The binder covers a patch of an MPN domain-containing protein from unclassified Acidobacteriota, where a helix displays a proline, a phenylalanine and several basic side chains, with tyrosines nearby. The binder is a helical miniprotein of 78 residues. Every structure here, and every gain, loss or lack of effect, is a computational estimate rather than a measurement.

Target sequence: MKNSSTGIRVARAAIDAVVAHARAAAPDECCGLLIGTTDDIVAARPAWNAADDARRRYVVDPKDHFDGRRDARARGLEVVGFYHSHPRSPAAPSETDRAEASYDDYLYLIVGLAAEPPQVACFRLERGNFLEVPFVTVA

Starting binder: MKIKELEKELKKAKNLDELEEVFEKIVDFFKKNPSKKNARKLLKILTKLAKIFKKMGDKEAYFLVKYYMKKLIKYIKQ

The predicted pose of the binder on its target:
């Protein structure tokens, strides 16, 4: 396990779940919750994409977000971020992502389906800016 | 469950889990009982809930409640 100064740890099962969700939802963007601790993503929890235009944006359903917070807390964990997919573009924040992100200190895991195998990248929102965070996949 | 009971549950809520549960019950109630009258009544409770989350410094919960309030306001204006 790498310490937080070099990046974060992401469970392999979480990555696999996110990619599967992204493929199933295409051409819509999928989204969901990242469950873990400060430096570890241990699970991905799918959420309903409540956006009016799910092909180009995501909105994590508010009830799913609250459900996820409660479930994580019951396990001694927390919601540490979101994931979403880009069905036709790279795994990098879009203009819409940058304009609409509201949760400072959240992690944002993005799956880009424009490439095969899918591109996966992680970012942290710090003071309104997405900063890429290196991660390692763990068992 | 009636809207007045949701208001009583908010007054009794003592922790984060119970506050979040009130929000979820509000969402479920409106799904089952959509009307402009009910939306207006639920907005009053949601306003109180948003203020509680804001005072606690829970920015995530505050944003979620405000987002849902906007959806109800839109429903009223249709």
């Amino acid at each position: 396990m790498k310490n937080s100064s070099t990046g974060i740890r992401v469970a392999r099962a979480a990555i696999d779940a996110v990619v599967a969700h992204a493929r199933a939802a295409a051409p819509d963007e999928c989204c969901g919750l990242l469950i873990g601790t400060t430096d570890d993503i241990v699970a991905a929890r799918p959420a309903w994409n409540a956006a009016d235009d799910a092909r180009r944006r995501y909105v994590v359903d508010p009830k799913d977000h609250f459900d996820g917070r409660r479930d994580a807390r019951a396990r001694g964990l927390e919601v540490v971020g979101f994931y979403h997919s880009h069905p036709r573009s790279p795994a990098a924040p879009s203009e819409t992502d940058r304009a609409e992100a509201s949760y400072d200190d959240y992690l944002y895991l993005i799956v880009g389906l424009a490439a095969e195998p899918p591109q996966v990248a992680c970012f942290r929102l710090e003071r309104g800016n997405f900063l890429e965070v290196p991660f390692v996949t763990v068992a | 469950m009636k809207i007045k009971e949701l208001e009583k549950e908010l007054k009794k809520a003592k922790n984060l889990d119970e506050l979040e549960e009130v929000f979820e019950k509000i969402v479920d109630f409106f799904k089952k009982n959509p009307s402009k009258k009910n939306a207006r009544k639920l907005l009053k409770i949601l306003t109180k809930l948003a203020k509680i989350f804001k005072k606690m410094g829970d920015k995530e919960a505050y944003f979620l409640v405000k987002y849902y309030m906007k959806k109800l306001i839109k429903y009223i204006k249709q």

At the start, binder helix 2 lies along the target helix, directing D17, E20 and E24 toward target R69, R70 and R73. Binder F23, F53, A61 and L64 surround target F66, and helix 4 reaches target Y103 and Y106. Each mutant is made from the baseline, the best design so far, and compared with it.

D58E+F63Y is predicted to bind worse. The binder's loop residue 58 keeps its salt bridge to target R69 as a longer glutamate. In helix 4, Y63 stays against target Y103 and adds a hydrogen bond to S102. These contacts do not explain the decline, and both swaps are dropped.

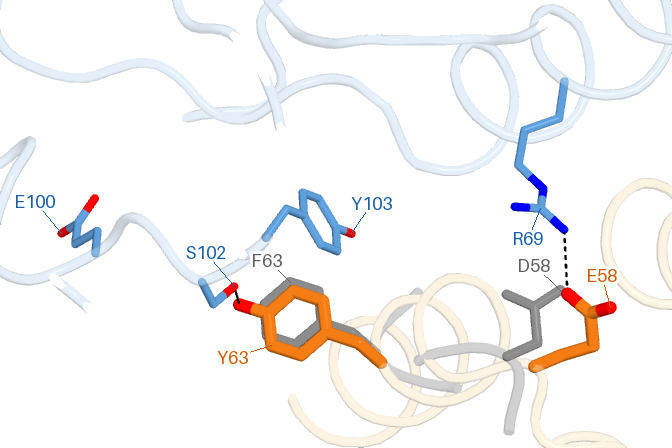
D58E+F63Y near target R69, S102 and Y103, with old side chains gray, new ones orange and target residues blue. Only one of the repeated predictions is pictured each time, with dashes for its possible hydrogen bonds; the text follows the consensus of the predictions, so the two can differ.

I73T leaves the modelled interaction about the same. Neither side chain at this helix 4 position keeps contact with the target, which probably accounts for the indifference. The baseline retains isoleucine.

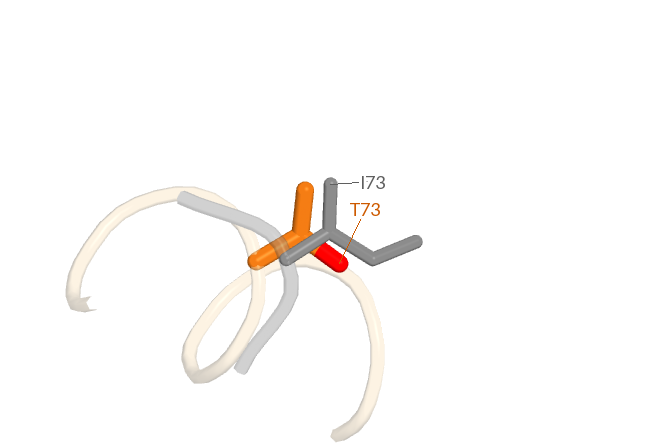
I73T, with no target residue close enough to draw.

D17E underperforms in silico. Either acid in helix 2 pairs with target R73, and binder K74 gains a salt bridge to target D52. The contacts give no clear reason for the loss, and D17 stays.

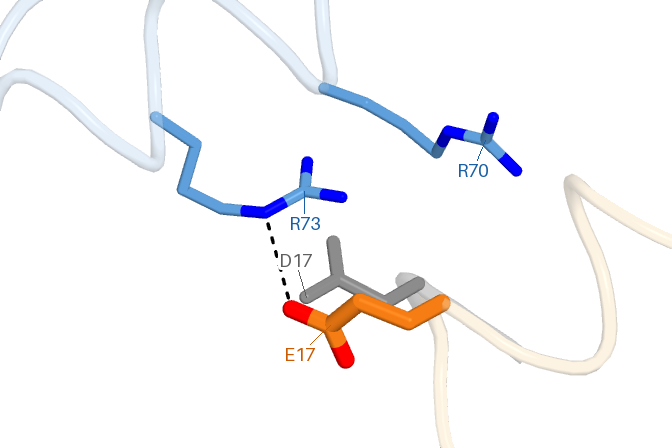
D17E beside target R70 and R73.

With E60I+Y67M, the modelled interaction gets much stronger. Both swaps lie in helix 4. I60 still rests against target Y103 and Y106 but gives up the glutamate's salt bridge to R69 and hydrogen bond to Y106. M67 keeps the contact with target P62 and loses V59, while binder F23 and V27 now reach target K63. A flexible methionine or a less polar residue 60 may let the helices settle better, though this mutant cannot separate the two. It becomes the baseline.

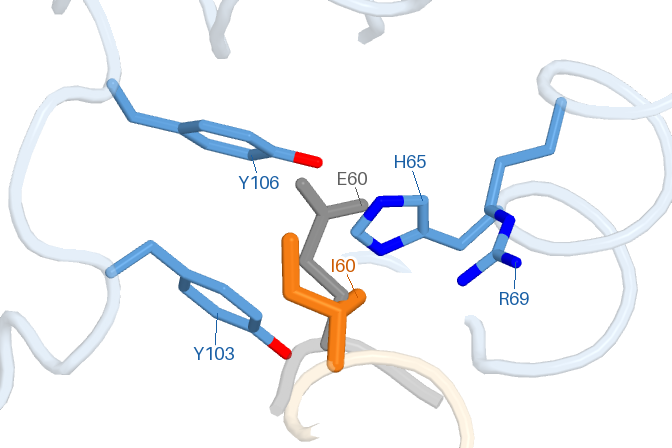
E60I among target H65, R69, Y103 and Y106.

E21Q+A61G+L64D+K71R is disfavored by the calculation. Q21 leans on target R70, R71 pairs with target D61, and G61 only grazes target F66. D64 adds hydrogen bonds to target H65 and Y103, but places a charge against nonpolar P62 and F66. Stripping water from that carboxylate may cost more than the new bonds repay, although any of the swaps could contribute. None is kept.

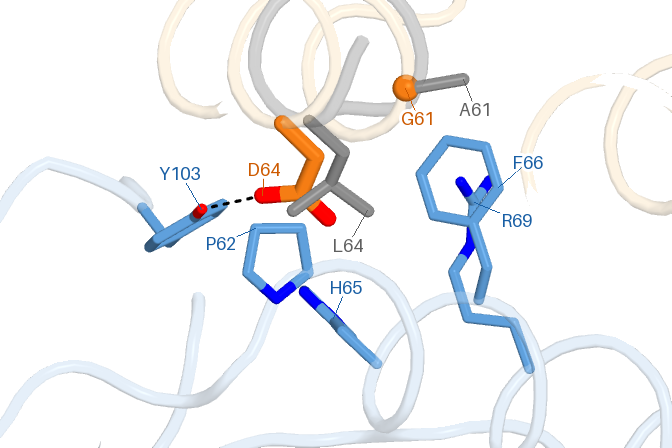
L64D and A61G facing target P62, H65, F66, R69 and Y103.

E20F+F23V+F53V+F63Y is predicted to bind far worse and is discarded. The mutant cannot be placed reliably, so only the old contacts offer clues. Binder E20 bridged target R69 and R73, F23 and F53 both touched target F66, and F63 met target Y103. Removing an acid while shrinking two rings plausibly undermines both charge pairing and hydrophobic packing.

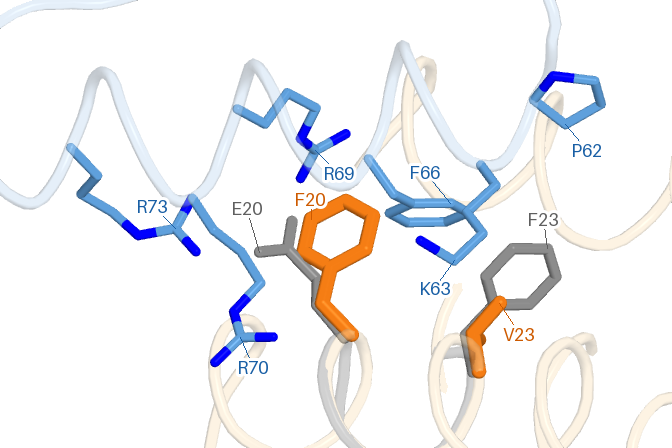
E20F and F23V, laid onto the earlier design's pose, near target P62, F66, R69 and R73.

E24Y is expected to reduce affinity. The helix 2 glutamate pairs with target R70, despite sitting near the like charge of D67. Tyrosine lies against target F66, D67 and R70 and hydrogen-bonds to the F66 backbone, while binder E21 picks up an R70 salt bridge. However, binder E20 loses its packing against R70, and F23 leaves target P62, suggesting that the ring disturbs its neighbors. E24 stays.

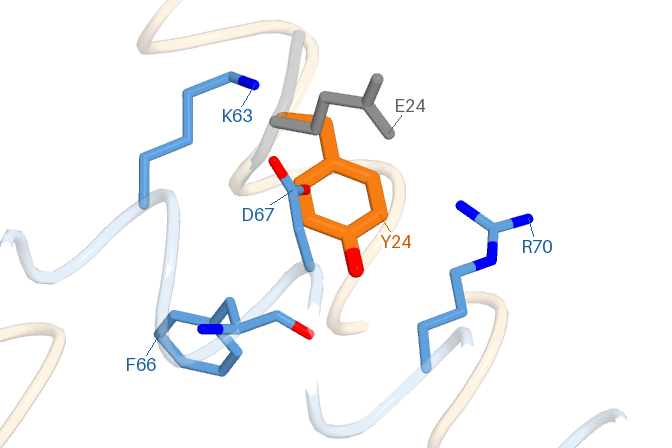
E24Y alongside target K63, F66, D67 and R70.

D58E on its own makes the modelled interaction much weaker. The loop aspartate forms a salt bridge with target R69, whereas the mutant has no dependable binding geometry. Since the charge is unchanged, side-chain length or loop shape seems to matter, which could also explain the D58E+F63Y result. The baseline stands.

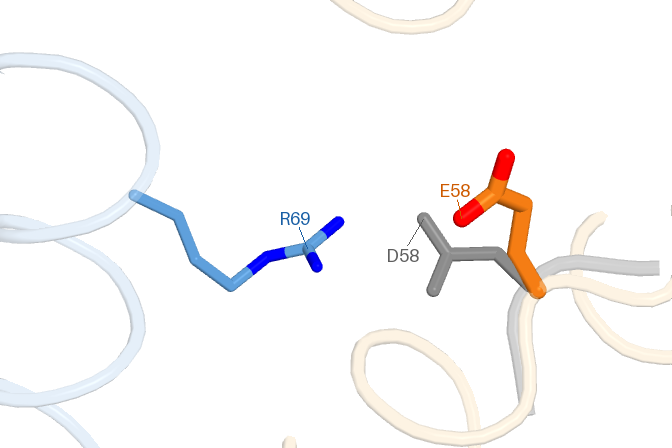
D58E next to target R69.

F53I+M67V underperforms by a wide margin in silico and is set aside. In the baseline, F53 in helix 3 touches target F66, and M67 touches target P62. The mutant's placement is uncertain, but its shorter, beta-branched side chains may fail to reach these partners.

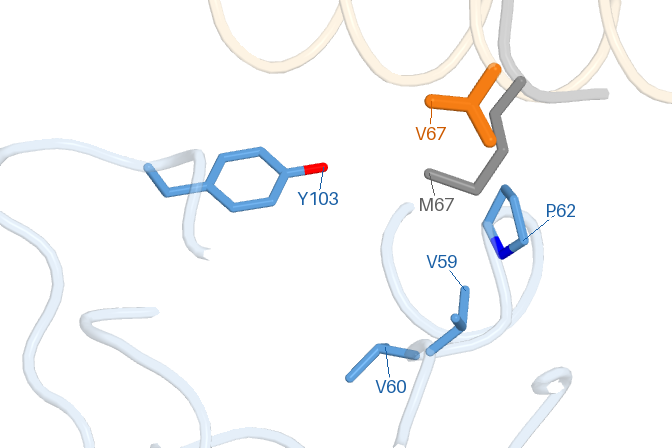
M67V near target V59, V60, P62 and Y103.

E21I makes little difference to predicted binding. Isoleucine in helix 2 rests on target R70, which the glutamate only brushed. Other contacts trade off: binder E24 gains target F66, for example, while M67 loses target P62. The swap is not adopted.

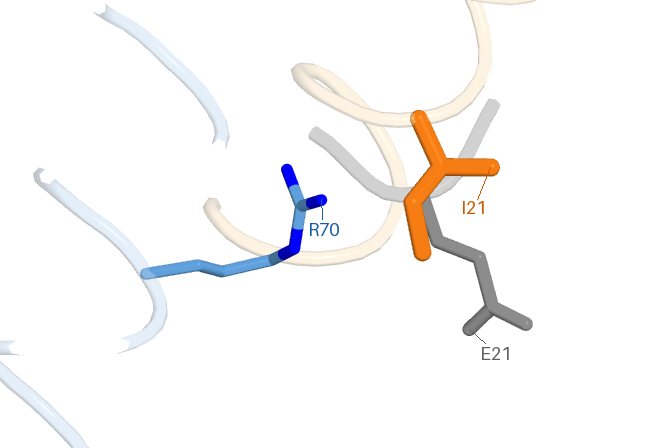
E21I beside target R70.

The calculation strongly disfavors D58F. Phenylalanine cannot replace the salt bridge to target R69, and no trustworthy pose emerges. Together with the glutamate results, this suggests that the loop needs both the charge and the short reach of aspartate, which remains in place.

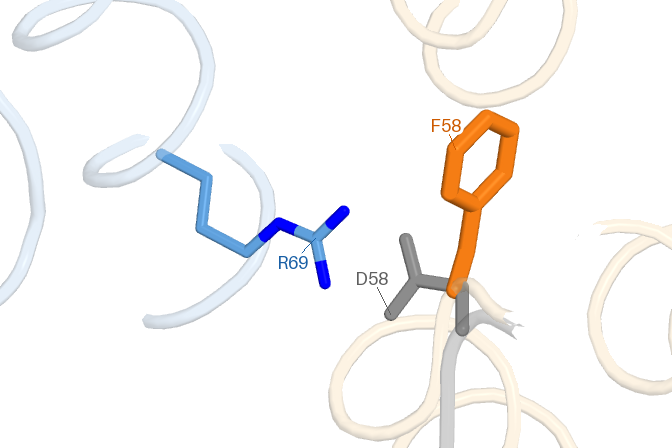
D58F, laid onto the earlier design's pose, beside target R69.

L64V is predicted to bind better. The smaller side chain in helix 4 keeps leucine's contacts with target P62, H65 and F66 and adds Y103. Binder D17, E24 and D28 gain packing against target R70, F66 and K63 respectively, although a few contacts lapse, including that of M67 with target P62. A compact, uncharged residue apparently fits this spot more comfortably. V64 joins the baseline.

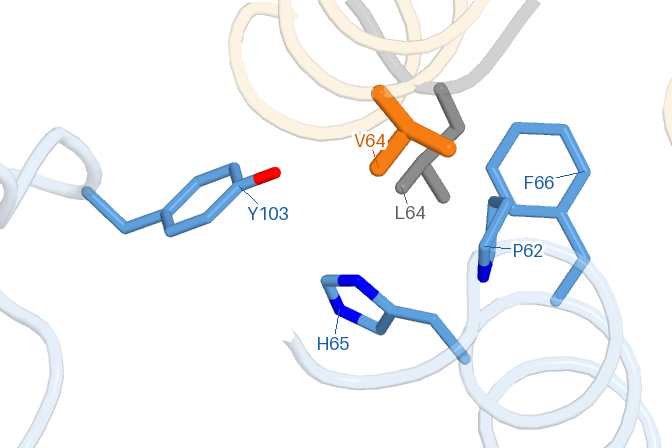
L64V among target P62, H65, F66 and Y103.

I60E, a reversion, is roughly neutral in silico. Glutamate recovers the salt bridge to target R69 and the hydrogen bond to Y106 but loses Y103, so polar bonds and nonpolar packing seem to balance. This hints that Y67M drove the earlier gain, though the background now differs. The baseline keeps I60.

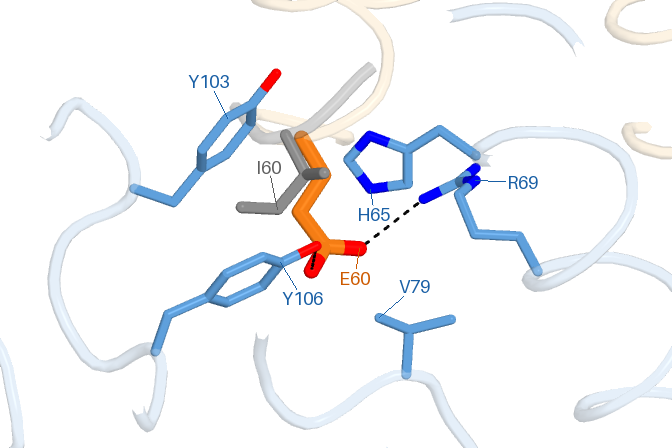
I60E among target H65, R69, V79, Y103 and Y106.

E21I+F23L+I60E+A61G is expected to enhance affinity. I21 only skims target R70, and L23 keeps target F66 while releasing P62. G61 has little contact with F66, but neighboring E60 now hydrogen-bonds to target H65 and Y106 and nestles against R69, V79 and Y103. Elsewhere, binder M67 reaches target V59, K74 pairs with target D52, and V64 loses target Y103. Removing the alanine methyl may make room for E60. E21I and I60E were each neutral alone, so the gain probably involves the other swaps or their combination. All four are carried forward.

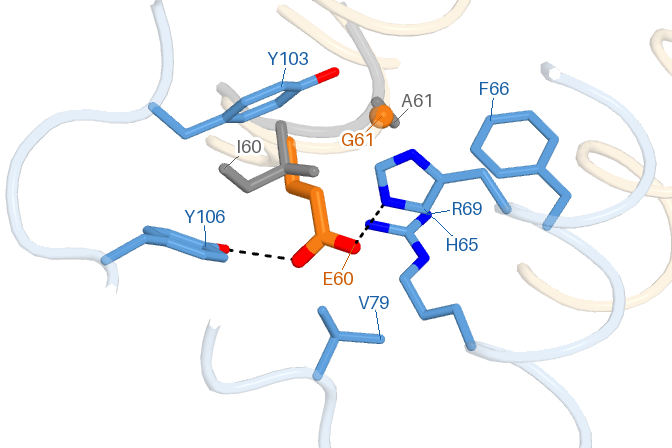
I60E and A61G facing target H65, F66, R69, V79, Y103 and Y106.

With E20I+V27Y, the modelled interaction gets far weaker. In helix 2, I20 touches target F66 and R70 but forfeits salt bridges to R69, R70 and R73. Y27 finds no lasting partner where valine grazed target P62, and the binder shifts position. Lost charge pairing is a likely cause, though it is not isolated. The baseline is unchanged.

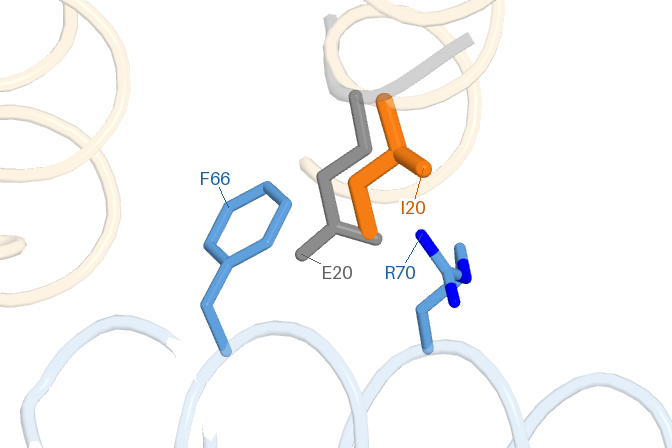
E20I near target F66 and R70, with the old binder laid onto the new pose.

L23R is expected to reduce affinity sharply. Arginine still touches target F66, but binder E24 loses that ring, and D28 loses its packing and salt bridge with target K63. A positive charge probably suits neither the hydrophobic cluster nor the basic residues around it. L23 stays.

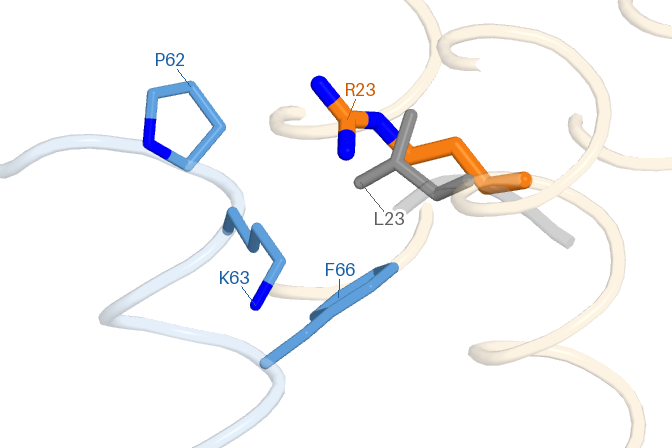
L23R near target P62, K63 and F66.

I21Y+L23F+E24I+G61E is heavily disfavored by the calculation. Y21 lies against target R70 and F23 regains target P62, but I24 cannot form the R70 salt bridge, and E61 presses a charge against target F66. Binder E20 also loses its bridges to target R69 and R70, although D17 gains one to R70. Disrupted charge pairing and an acid in the nonpolar center could both contribute. These swaps are dropped.

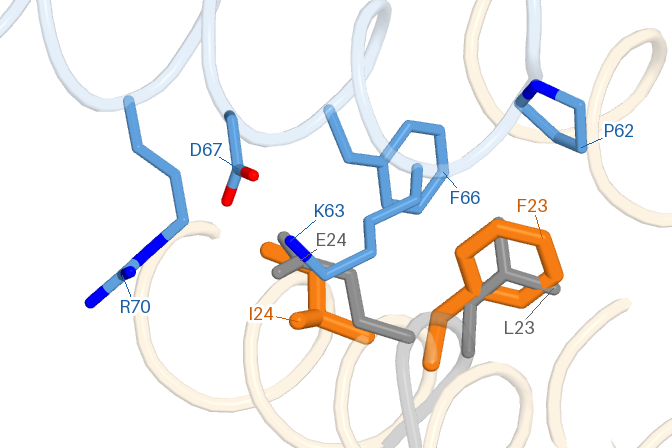
E24I and L23F facing target P62, K63, F66, D67 and R70.

The best design overall is the start with E21I+F23L+A61G+L64V+Y67M. It is predicted to bind far better than the starting binder, and its interface is modelled with confidence.

Final binder: MKIKELEKELKKAKNLDELEIVLEKIVDFFKKNPSKKNARKLLKILTKLAKIFKKMGDKEGYFVVKMYMKKLIKYIKQ

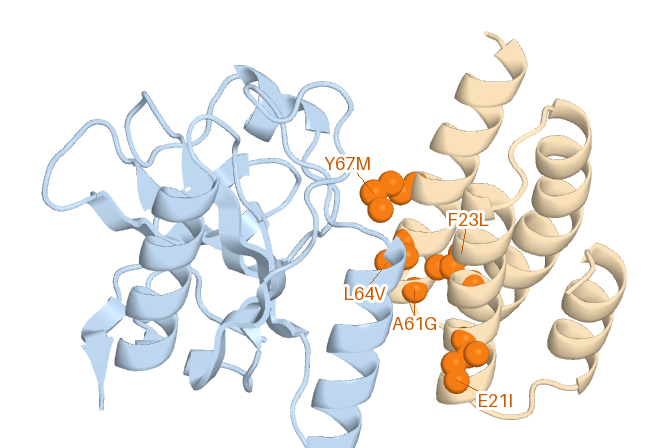
The final complex, with the target pale blue, the binder pale orange and side chains that differ from the start as orange spheres.

For this target, the predictions favor a nonpolar center bordered by acids. Binder L23, F53 and V64 enclose target F66, while V64, M67 and Y68 cover target P62 and F63 meets target Y103. Compact valine is preferred to leucine at binder position 64; the support for L23, G61 and M67 comes from combined swaps. Around this center, binder D17, E20, E24 and D58 pair with target R69, R70 and R73, with short aspartates preferred at 17 and 58. Binder D28 and K74 add outer salt bridges to target K63 and D52, and positions 21 and 60 accept either glutamate or isoleucine. The calculations argue against arginine at binder position 23 and, less directly, against acids at 61 or 64, a smaller residue at 53, and hydrophobic replacements for the acids at 20 and 24.